Tuning a minibinder against a GCN5-related N-acetyltransferase

The target was a GCN5-related N-acetyltransferase from Actinomycetes.

Target sequence: MELSMSRTSVQVRAAATADAPALRELWTDILRRGSAAEQEADVLSVIEGCADRDDRCIAVAELDGRVAGAVFLEATTLTPLNLDSAVLAVSPHVLPEFRRRGVGTALMDAATRFAEAHGIATVATAAMANSRDANRFMARLSLTPQATLRAASTSAVRSKLSGRRSATRNRGSRQIDKVLAARRLGREHVAS

Starting minibinder: MKKEVIEELKEIKEAAPSLDKEQKKELRRELKTIGLQYIGPDSDPTGEEMRRVWKEAMEELFQ

Predicted structure:
Amino acid sequence: MELSMSRTSVQVRAAATADAPALRELWTDILRRGSAAEQEADVLSVIEGCADRDDRCIAVAELDGRVAGAVFLEATTLTPLNLDSAVLAVSPHVLPEFRRRGVGTALMDAATRFAEAHGIATVATAAMANSRDANRFMARLSLTPQATLRAASTSAVRSKLSGRRSATRNRGSRQIDKVLAARRLGREHVAS
Amino acid sequence: MKKEVIEELKEIKEAAPSLDKEQKKELRRELKTIGLQYIGPDSDPTGEEMRRVWKEAMEELFQ
């Protein structure tokens, strides 16, 4: 029997379908908008999508008998165009009540082990933006920023790409000002 | 420890061809857990054997 060197040590395992409720709570901010049941169904679908593939795994970190954190791991290429092999560690998350207890380190250790087990020399992470603590943690692991994901609705992008709308707005703004000025002058002229 | 993990991996590998879909699902999850906990770039003979047997079991279960 191999004893844990610490009874409070973080234990990592592959996710099971029973984890879907806890993972929904953990990842609610990054899952599709929806009811708790809809988000849980999405998480279950992701867990099931990993089940038959050796190149994907949700690593679940347990502490005190509870799911304390998780990360989605995928052995893939660094980008669709840079075909170097990489392990992508998507959305490593730790519940607030479990922070500063080694959970984040355990998740990134799991990502590194996943890469080593697959013979992959690169680990990359994709996490929610705008967490200074997360950025410092990743920097200490030599994970430096490589790219930024930017997103907008298709309609917003289409609107801005229309040079006619931008140019029309500039000309239209001046024309509207002229029309309003003319209507003001016309109103004063008629009223007088 | 490592020897116990190696024995478990050998049992999984040997059982894999005769398992049905549901039995394979559970063992696939167990293999992934072993990978997350034990498999690394060890250079000693026991660590190398564990990695080899783990890879063989993965190949059997994820064909």
């Amino acid at each position: 029997m191999e004893l844990s060197m610490s009874r409070t040590s973080v234990q990592v395992r592959a996710a099971a379908t029973a984890d879907a409720p806890a993972l929904r709570e953990l990842w609610t901010d990054i899952l599709r908008r929806g009811s708790a049941a809809e988000q849980e169904a999405d998480v279950l679908s992701v867990i099931e999508g990993c089940a038959d593939r050796d190149d994907r795994c949700i690593a679940v970190a347990e502490l005190d008998g509870r799911v304390a954190g998780a990360v989605f791991l995928e052995a893939t290429t660094l980008t669709p165009l840079n075909l170097d092999s990489a392990v992508l560690a998507v959305s490593p998350h730790v519940l607030p009540e479990f922070r500063r207890r080694g959970v984040g380190t355990a998740l990134m250790d799991a990502a590194t082990r996943f890469a080593e087990a697959h013979g992959i020399a690169t680990v990359a992470t994709a996490a929610m933006a705008n967490s200074r603590d997360a950025n410092r943690f990743m920097a200490r692991l030599s994970l430096t920023p490589q790219a930024t994901l930017r997103a907008a609705s298709t309609s917003a992008v289409r609107s801005k790409l229309s040079g006619r709308r931008s140019a029309t707005r500039n000309r239209g703004s001046r024309q509207i000002d002229k029309v309003l000025a003319a209507r003001r002058l016309g109103r004063e002229h008629v009223a007088s | 420890m490592k020897k116990e993990v190696i024995e478990e991996l050998k049992e999984i590998k040997e059982a894999a061809p005769s398992l049905d879909k549901e039995q394979k699902k559970e063992l696939r999850r167990e293999l992934k857990t072993i990978g997350l906990q034990y498999i690394g770039p060890d250079s000693d003979p026991t660590g190398e054997e564990m990695r080899r047997v783990w890879k063989e079991a993965m190949e059997e279960l994820f064909q």

Every structure and effect described here comes from computer prediction, and none was measured.

Step 1. Together, E4R, R28E and K32I were predicted to bind far worse than the parent sequence, at this point the starting design. In the binder's second helix, R28 had formed a salt bridge with target D52, and K32 had hydrogen-bonded to the target backbone at C50, R53 and R56. E4, in the first helix, only grazed target M1. The variant could not be placed reliably on the target. Glutamate would be expected to repel D52, and isoleucine has no side-chain hydrogen bond donor, but the mutations were not tested separately.

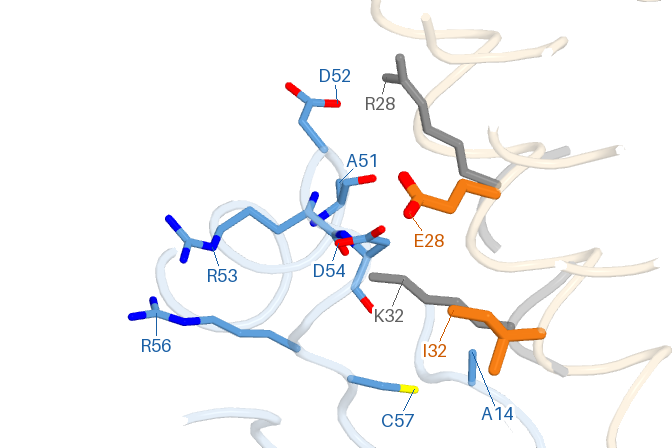
K32I and R28E laid onto the parent's pose near target D52, R53 and R56, with old side chains in gray, new ones in orange and target residues in blue. Only one of the repeated predictions is pictured each time, with dashes for its possible hydrogen bonds; only those that persist from model to model count as bonds in the text.

Step 2. G40N decreased predicted affinity. This residue, in the loop after the binder's second helix, only brushed target R113 and E116 as either glycine or asparagine. The contacts did not explain the loss, though the loop may have relied on glycine's flexibility.

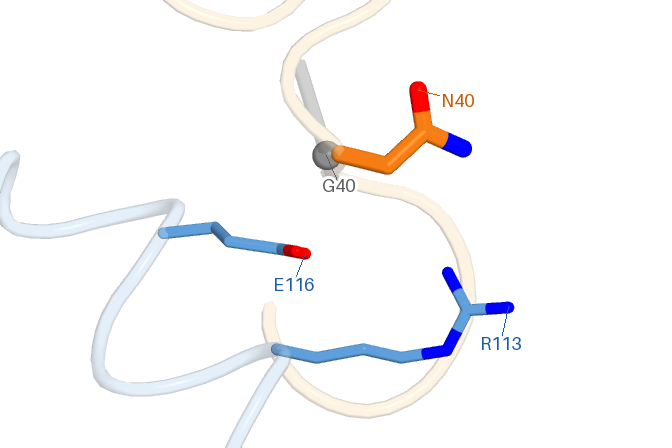
G40N beside target R113 and E116.

Step 3. With F62W, near the end of the binder's third helix, the design was predicted to bind worse. Phenylalanine had rested against target D52, R53 and D54. Tryptophan stayed against R53 and D54 and hydrogen-bonded to the backbone of D52. The new bond was not enough, perhaps because a larger rigid ring fitted this polar loop poorly.

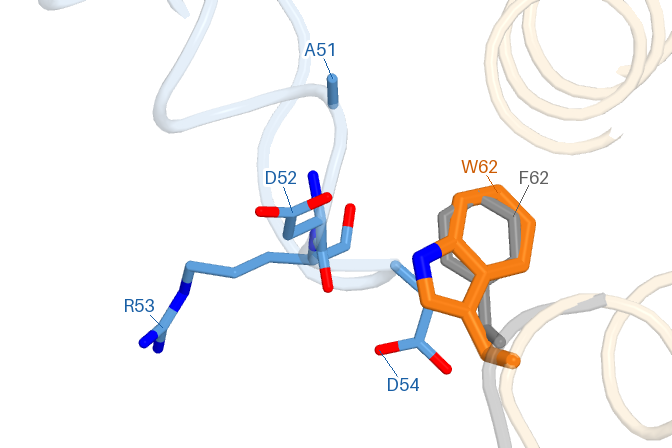
F62W with target D52, R53 and D54.

Step 4. The combination of L36Q, I39A and F62M was predicted to impair binding severely. L36, in the binder's second helix, had nestled among target V12, R13, A59 and A110, while I39 in the following loop touched target A117 and F62 lay along target D52 to D54. The variant had no dependable bound structure. A polar glutamine in a mostly hydrophobic patch was a plausible cause, although the other mutations could have contributed.

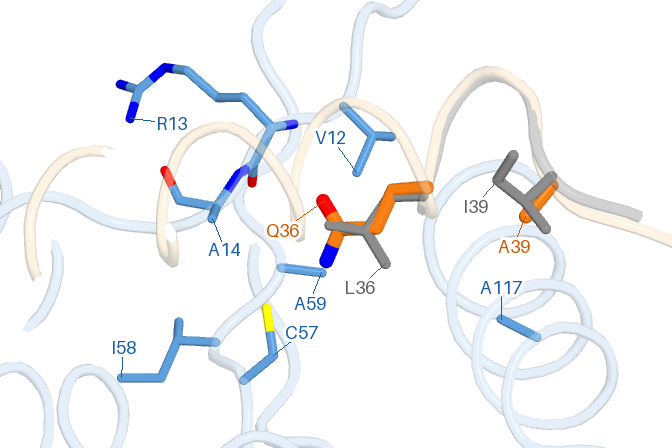
L36Q and I39A with target V12, R13, A59 and A117.

Step 5. Predicted affinity decreased sharply with E4D, R28Y and R29A. Binder E4 had been peripheral, but R28 had paired with target D52, and its neighbor R29 had lain across target A14, A15 and A16. It was unclear where the variant would sit. Tyrosine could not supply the salt bridge and alanine lacked arginine's reach, and either loss might have mattered.

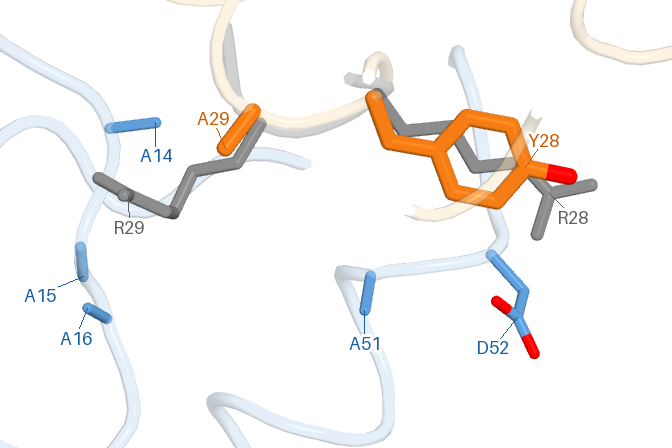
R29A and R28Y near target A14, A15, A16 and D52.

Step 6. K32A alone was predicted to bind far worse. The hydrogen bonds to target C50, R53 and R56 disappeared, leaving alanine in faint contact with target A14 and C57, and binder R29 also drew away from A14. Lysine's charged tip suits a cluster of backbone carbonyl oxygens, such as can occur where a helix ends, so it had probably anchored the binder at this turn of the target.

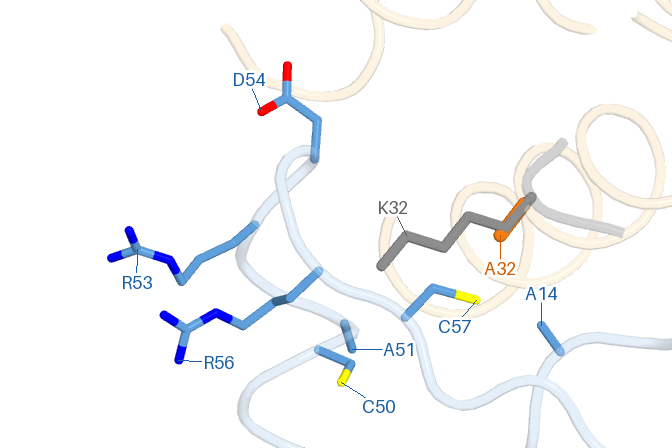
K32A with target C50, R53, R56 and C57.

Step 7. A variant carrying K32Q, T33F and F62I showed a large decrease in predicted affinity. Besides K32 and F62, this altered T33 in the binder's second helix, which had leaned on target R13 and hydrogen-bonded to the backbone of target A14. No trustworthy complex emerged. Glutamine lacks lysine's charge and phenylalanine lacks threonine's hydroxyl, so the backbone bonds may have suffered, but no single mutation could be blamed.

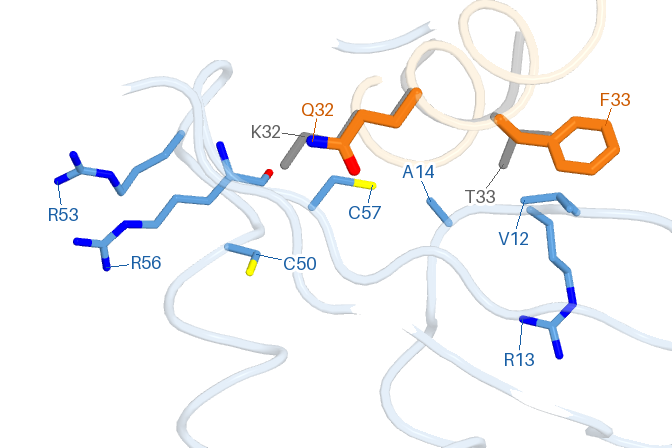
K32Q and T33F laid onto the parent's pose near target R13, A14, C50, R53 and R56.

Step 8. R29G was predicted to impair binding. The binder's arginine had covered target A14, A15 and A16, whereas glycine only skimmed A14. Removing a positive charge from beside target R13 might have seemed helpful, but any benefit was apparently outweighed by the lost packing or by glycine's tendency to destabilize a helix.

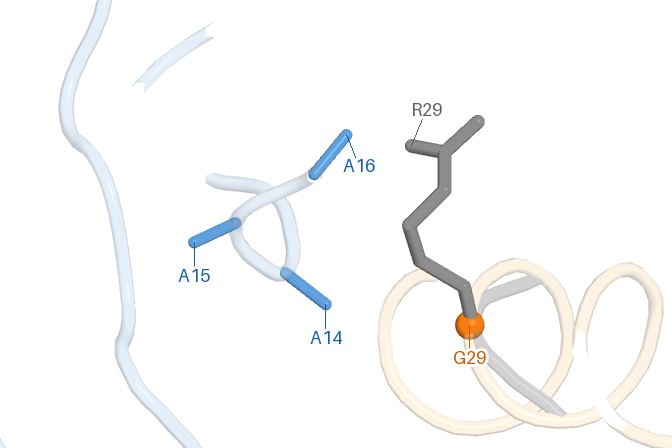
R29G beside target A14, A15 and A16.

Step 9. Swapping lysine for arginine, K32R, greatly decreased predicted affinity. Arginine kept the charge and the contact with target C57, yet lost the hydrogen bonds to the target backbone at C50, R53 and R56. Together with step 6, this suggested that the site needed lysine's compact ammonium group, and that arginine's broad, flat end could not take its place.

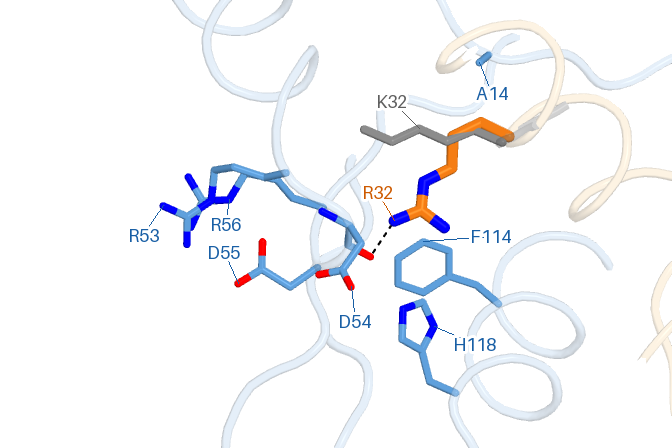
K32R with target R53, D54 and R56.

Step 10. The R29L variant was predicted to bind much worse. Leucine still touched target A14 and A16, but no longer A15. Elsewhere, binder L36 gained contact with A14 and binder K25 lost contact with target A51, hinting at a shift of the second helix. These modest changes did not explain why leucine fared even worse than glycine.

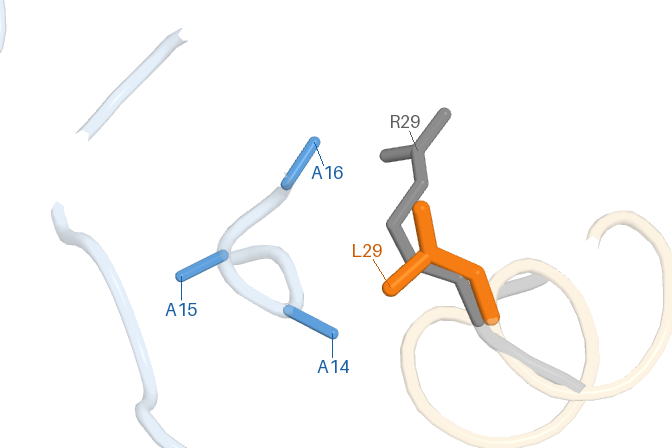
R29L beside target A14, A15 and A16.

Step 11. Predicted affinity decreased with F62A. Alanine made no lasting contact with the target's D52 to D54 stretch, and the interface rearranged. Binder K25 took over the salt bridge to target D52 from R28, which bonded to the backbone of target A51. Binder R51 reached target A117, and binder R29 left target A14. Position 62 seemed to need enough side chain to reach the target's loop.

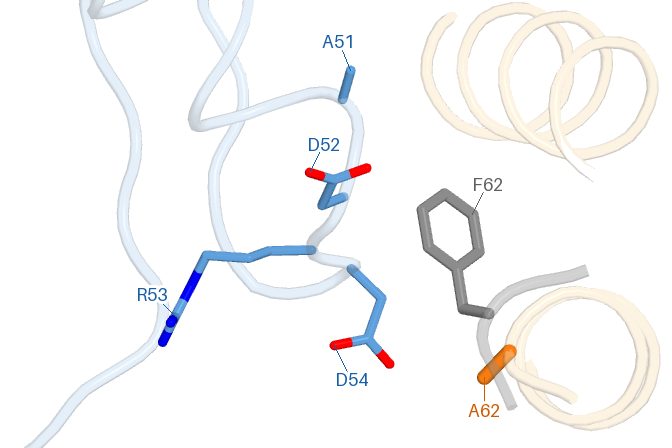
F62A with target D52, R53 and D54.

Step 12. L36V was predicted to bind worse. Valine held on to target V12 and A110 and touched F114, but gave up R13 and A59. New hydrogen bonds from binder Q37 to target Q11 and from the backbone of binder Y38 to target R113 did not compensate, nor did contact between binder W54 and target H118. The shorter, branched side chain probably filled the hydrophobic patch less well and suited the helix less.

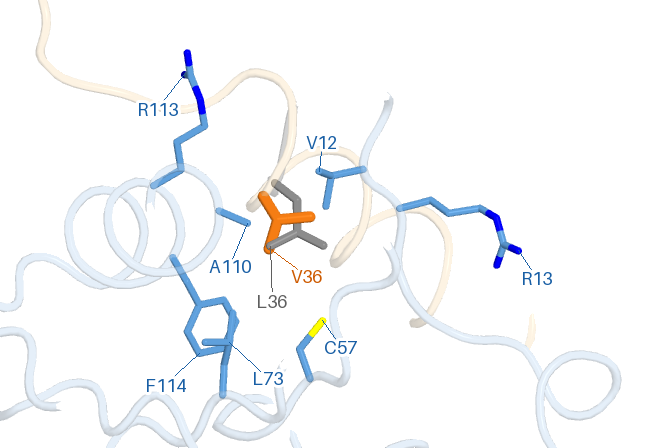
L36V among target V12, R13, A110 and F114.

Step 13. F62M on its own was predicted to improve binding, and the variant became the parent sequence. Methionine lay against target R53 and D54, without phenylalanine's contact with D52. Binder R28 gained a hydrogen bond to the backbone of target A51, and binder R51 gained one to the backbone of target E116. Binder I39 replaced P41 against E116, and R29 was no longer close to the like charge of target R13. A flexible side chain may have followed the loop better than either aromatic ring while retaining the reach that alanine lacked. F62M had also been part of step 4, which showed how a combination could hide a useful mutation.

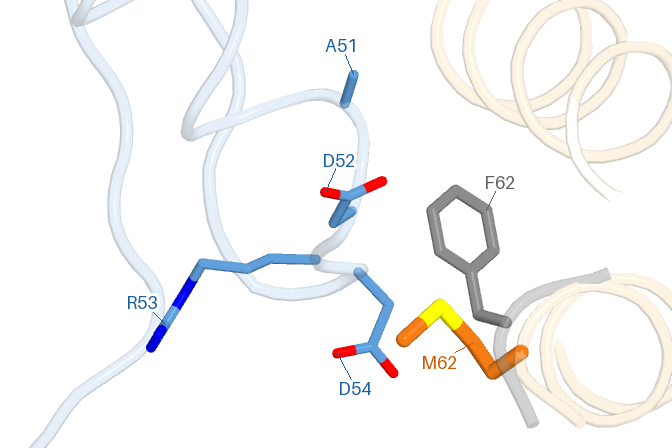
F62M with target D52, R53 and D54.

Step 14. I39K left predicted affinity essentially unchanged and was not kept. In the parent sequence, this binder loop residue had touched target E116 and A117 and bonded through its backbone to target R113. Lysine only grazed R113, and binder R28 lost its salt bridge to target D52. However, the backbone of binder Y38 now bonded to R113, while binder K32 and L36 gained contact with target D54 and C57, respectively. The gains and losses may have canceled out.

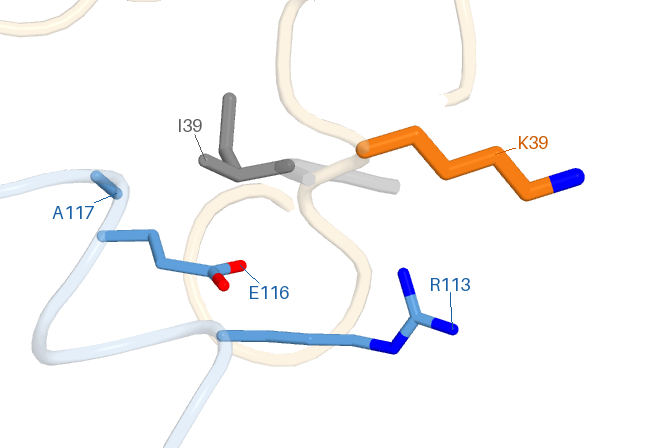
I39K near target R113, E116 and A117.

Step 15. T33A was predicted to impair binding. Alanine still met target R13 but lost the hydrogen bond to the backbone of target A14, and binder L36 slipped off R13. Threonine's hydroxyl had likely helped to hold the second helix against this strand of the target.

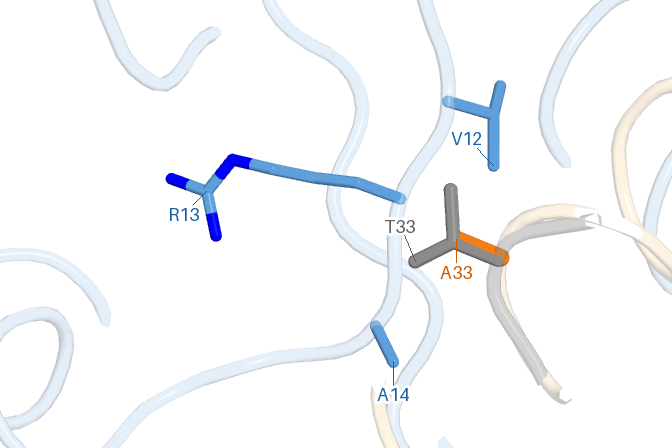
T33A beside target V12, R13 and A14.

Step 16. With K32M, L36F and K55P, the design was predicted to bind far worse. M32 lay against target D54, C57 and F114 without lysine's hydrogen bonds. F36 kept leucine's contacts and extended to target A14, C57 and L73. P55, in the binder's third helix, remained at the fringe near target A117, while binder R51 lost its contacts with target E116 and A117 and binder W54 left target H118. Losing the lysine and putting proline in a helix were both plausible causes, so the effect of the larger residue at 36 remained unknown.

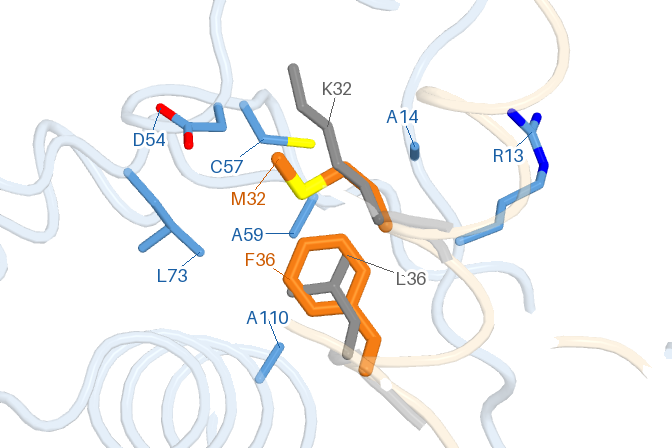
L36F and K32M with target R13, D54, C57, A59 and L73.

Step 17. Y38L decreased predicted affinity. Both tyrosine and leucine, at the end of the binder's second helix, made only glancing contact with target R113. The interface offered no explanation, though the tyrosine may have supported the binder's own fold.

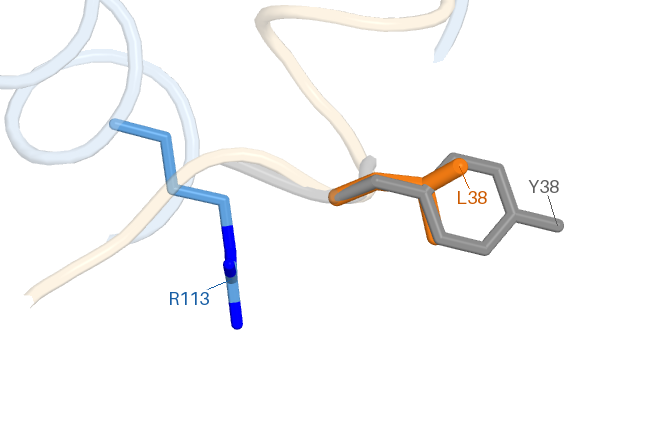
Y38L near target R113.

Step 18. E8Q, G35A and W54Y together were predicted to bind better, and all were kept. Position 8, in the binder's first helix, had no lasting target contact before or after. A35, in the second helix, lightly touched target A117 as well as R113. Y54, in the third, kept tryptophan's contact with A117 but not with H118, and binder P41 returned to target E116. Alanine may have steadied the helix, and tyrosine may have fitted more neatly, but the gain could not be assigned to any one mutation.

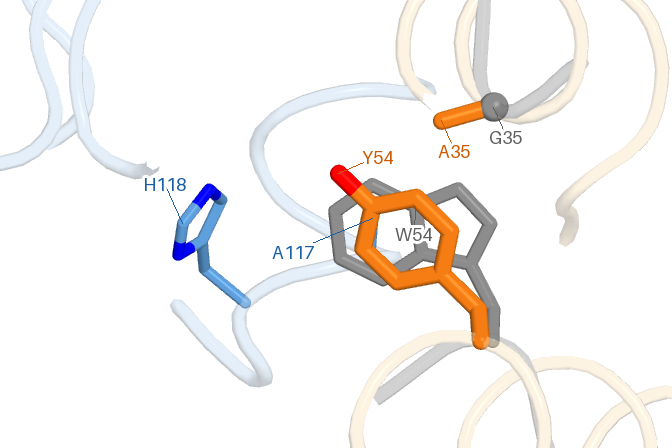
W54Y and G35A near target A117 and H118.

The best design overall came from step 18. It carried E8Q, G35A, W54Y and F62M, had a confidently modelled interface, and was predicted to bind better than the starting design.

Final sequence: MKKEVIEQLKEIKEAAPSLDKEQKKELRRELKTIALQYIGPDSDPTGEEMRRVYKEAMEELMQ

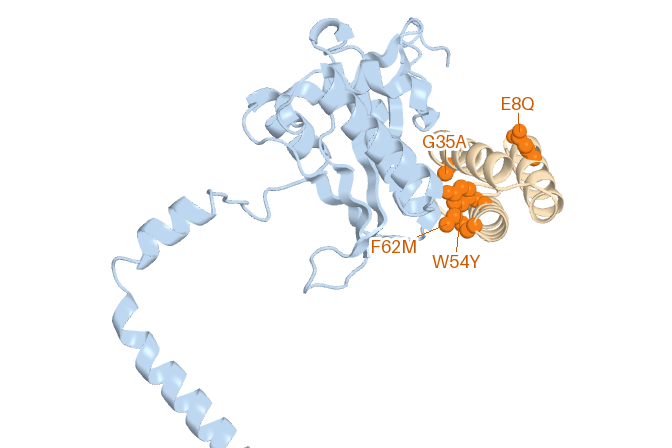
The final complex, with the target in pale blue, the binder in pale orange and the side chains that differ from the start as orange spheres.

For this target, the predictions favored an interface built on the binder's second helix. The clearest preference was for lysine at 32, bonding to the target backbone at C50, R53 and R56. Threonine at 33 supplied a hydroxyl for the backbone of target A14, and leucine at 36 filled the patch formed by target V12, R13, A59, A110 and F114. Arginine at 29, over target A14 and A16, did better than glycine or leucine. Binder K25, R28 and Q37 added polar contacts to target E48, A51 and V12, respectively, though none was tested alone.

At the edges, the predictions favored flexible methionine at 62, against target R53 and D54, over an aromatic ring or alanine. Alanine at 35 and tyrosine at 54, near target A117, were supported only as a set with Q8, and position 39 tolerated lysine. The changes to avoid were replacing K32, even with arginine, shortening the side chains at 33 or 36, and assuming that lightly touching residues such as G40 and Y38 were free to vary.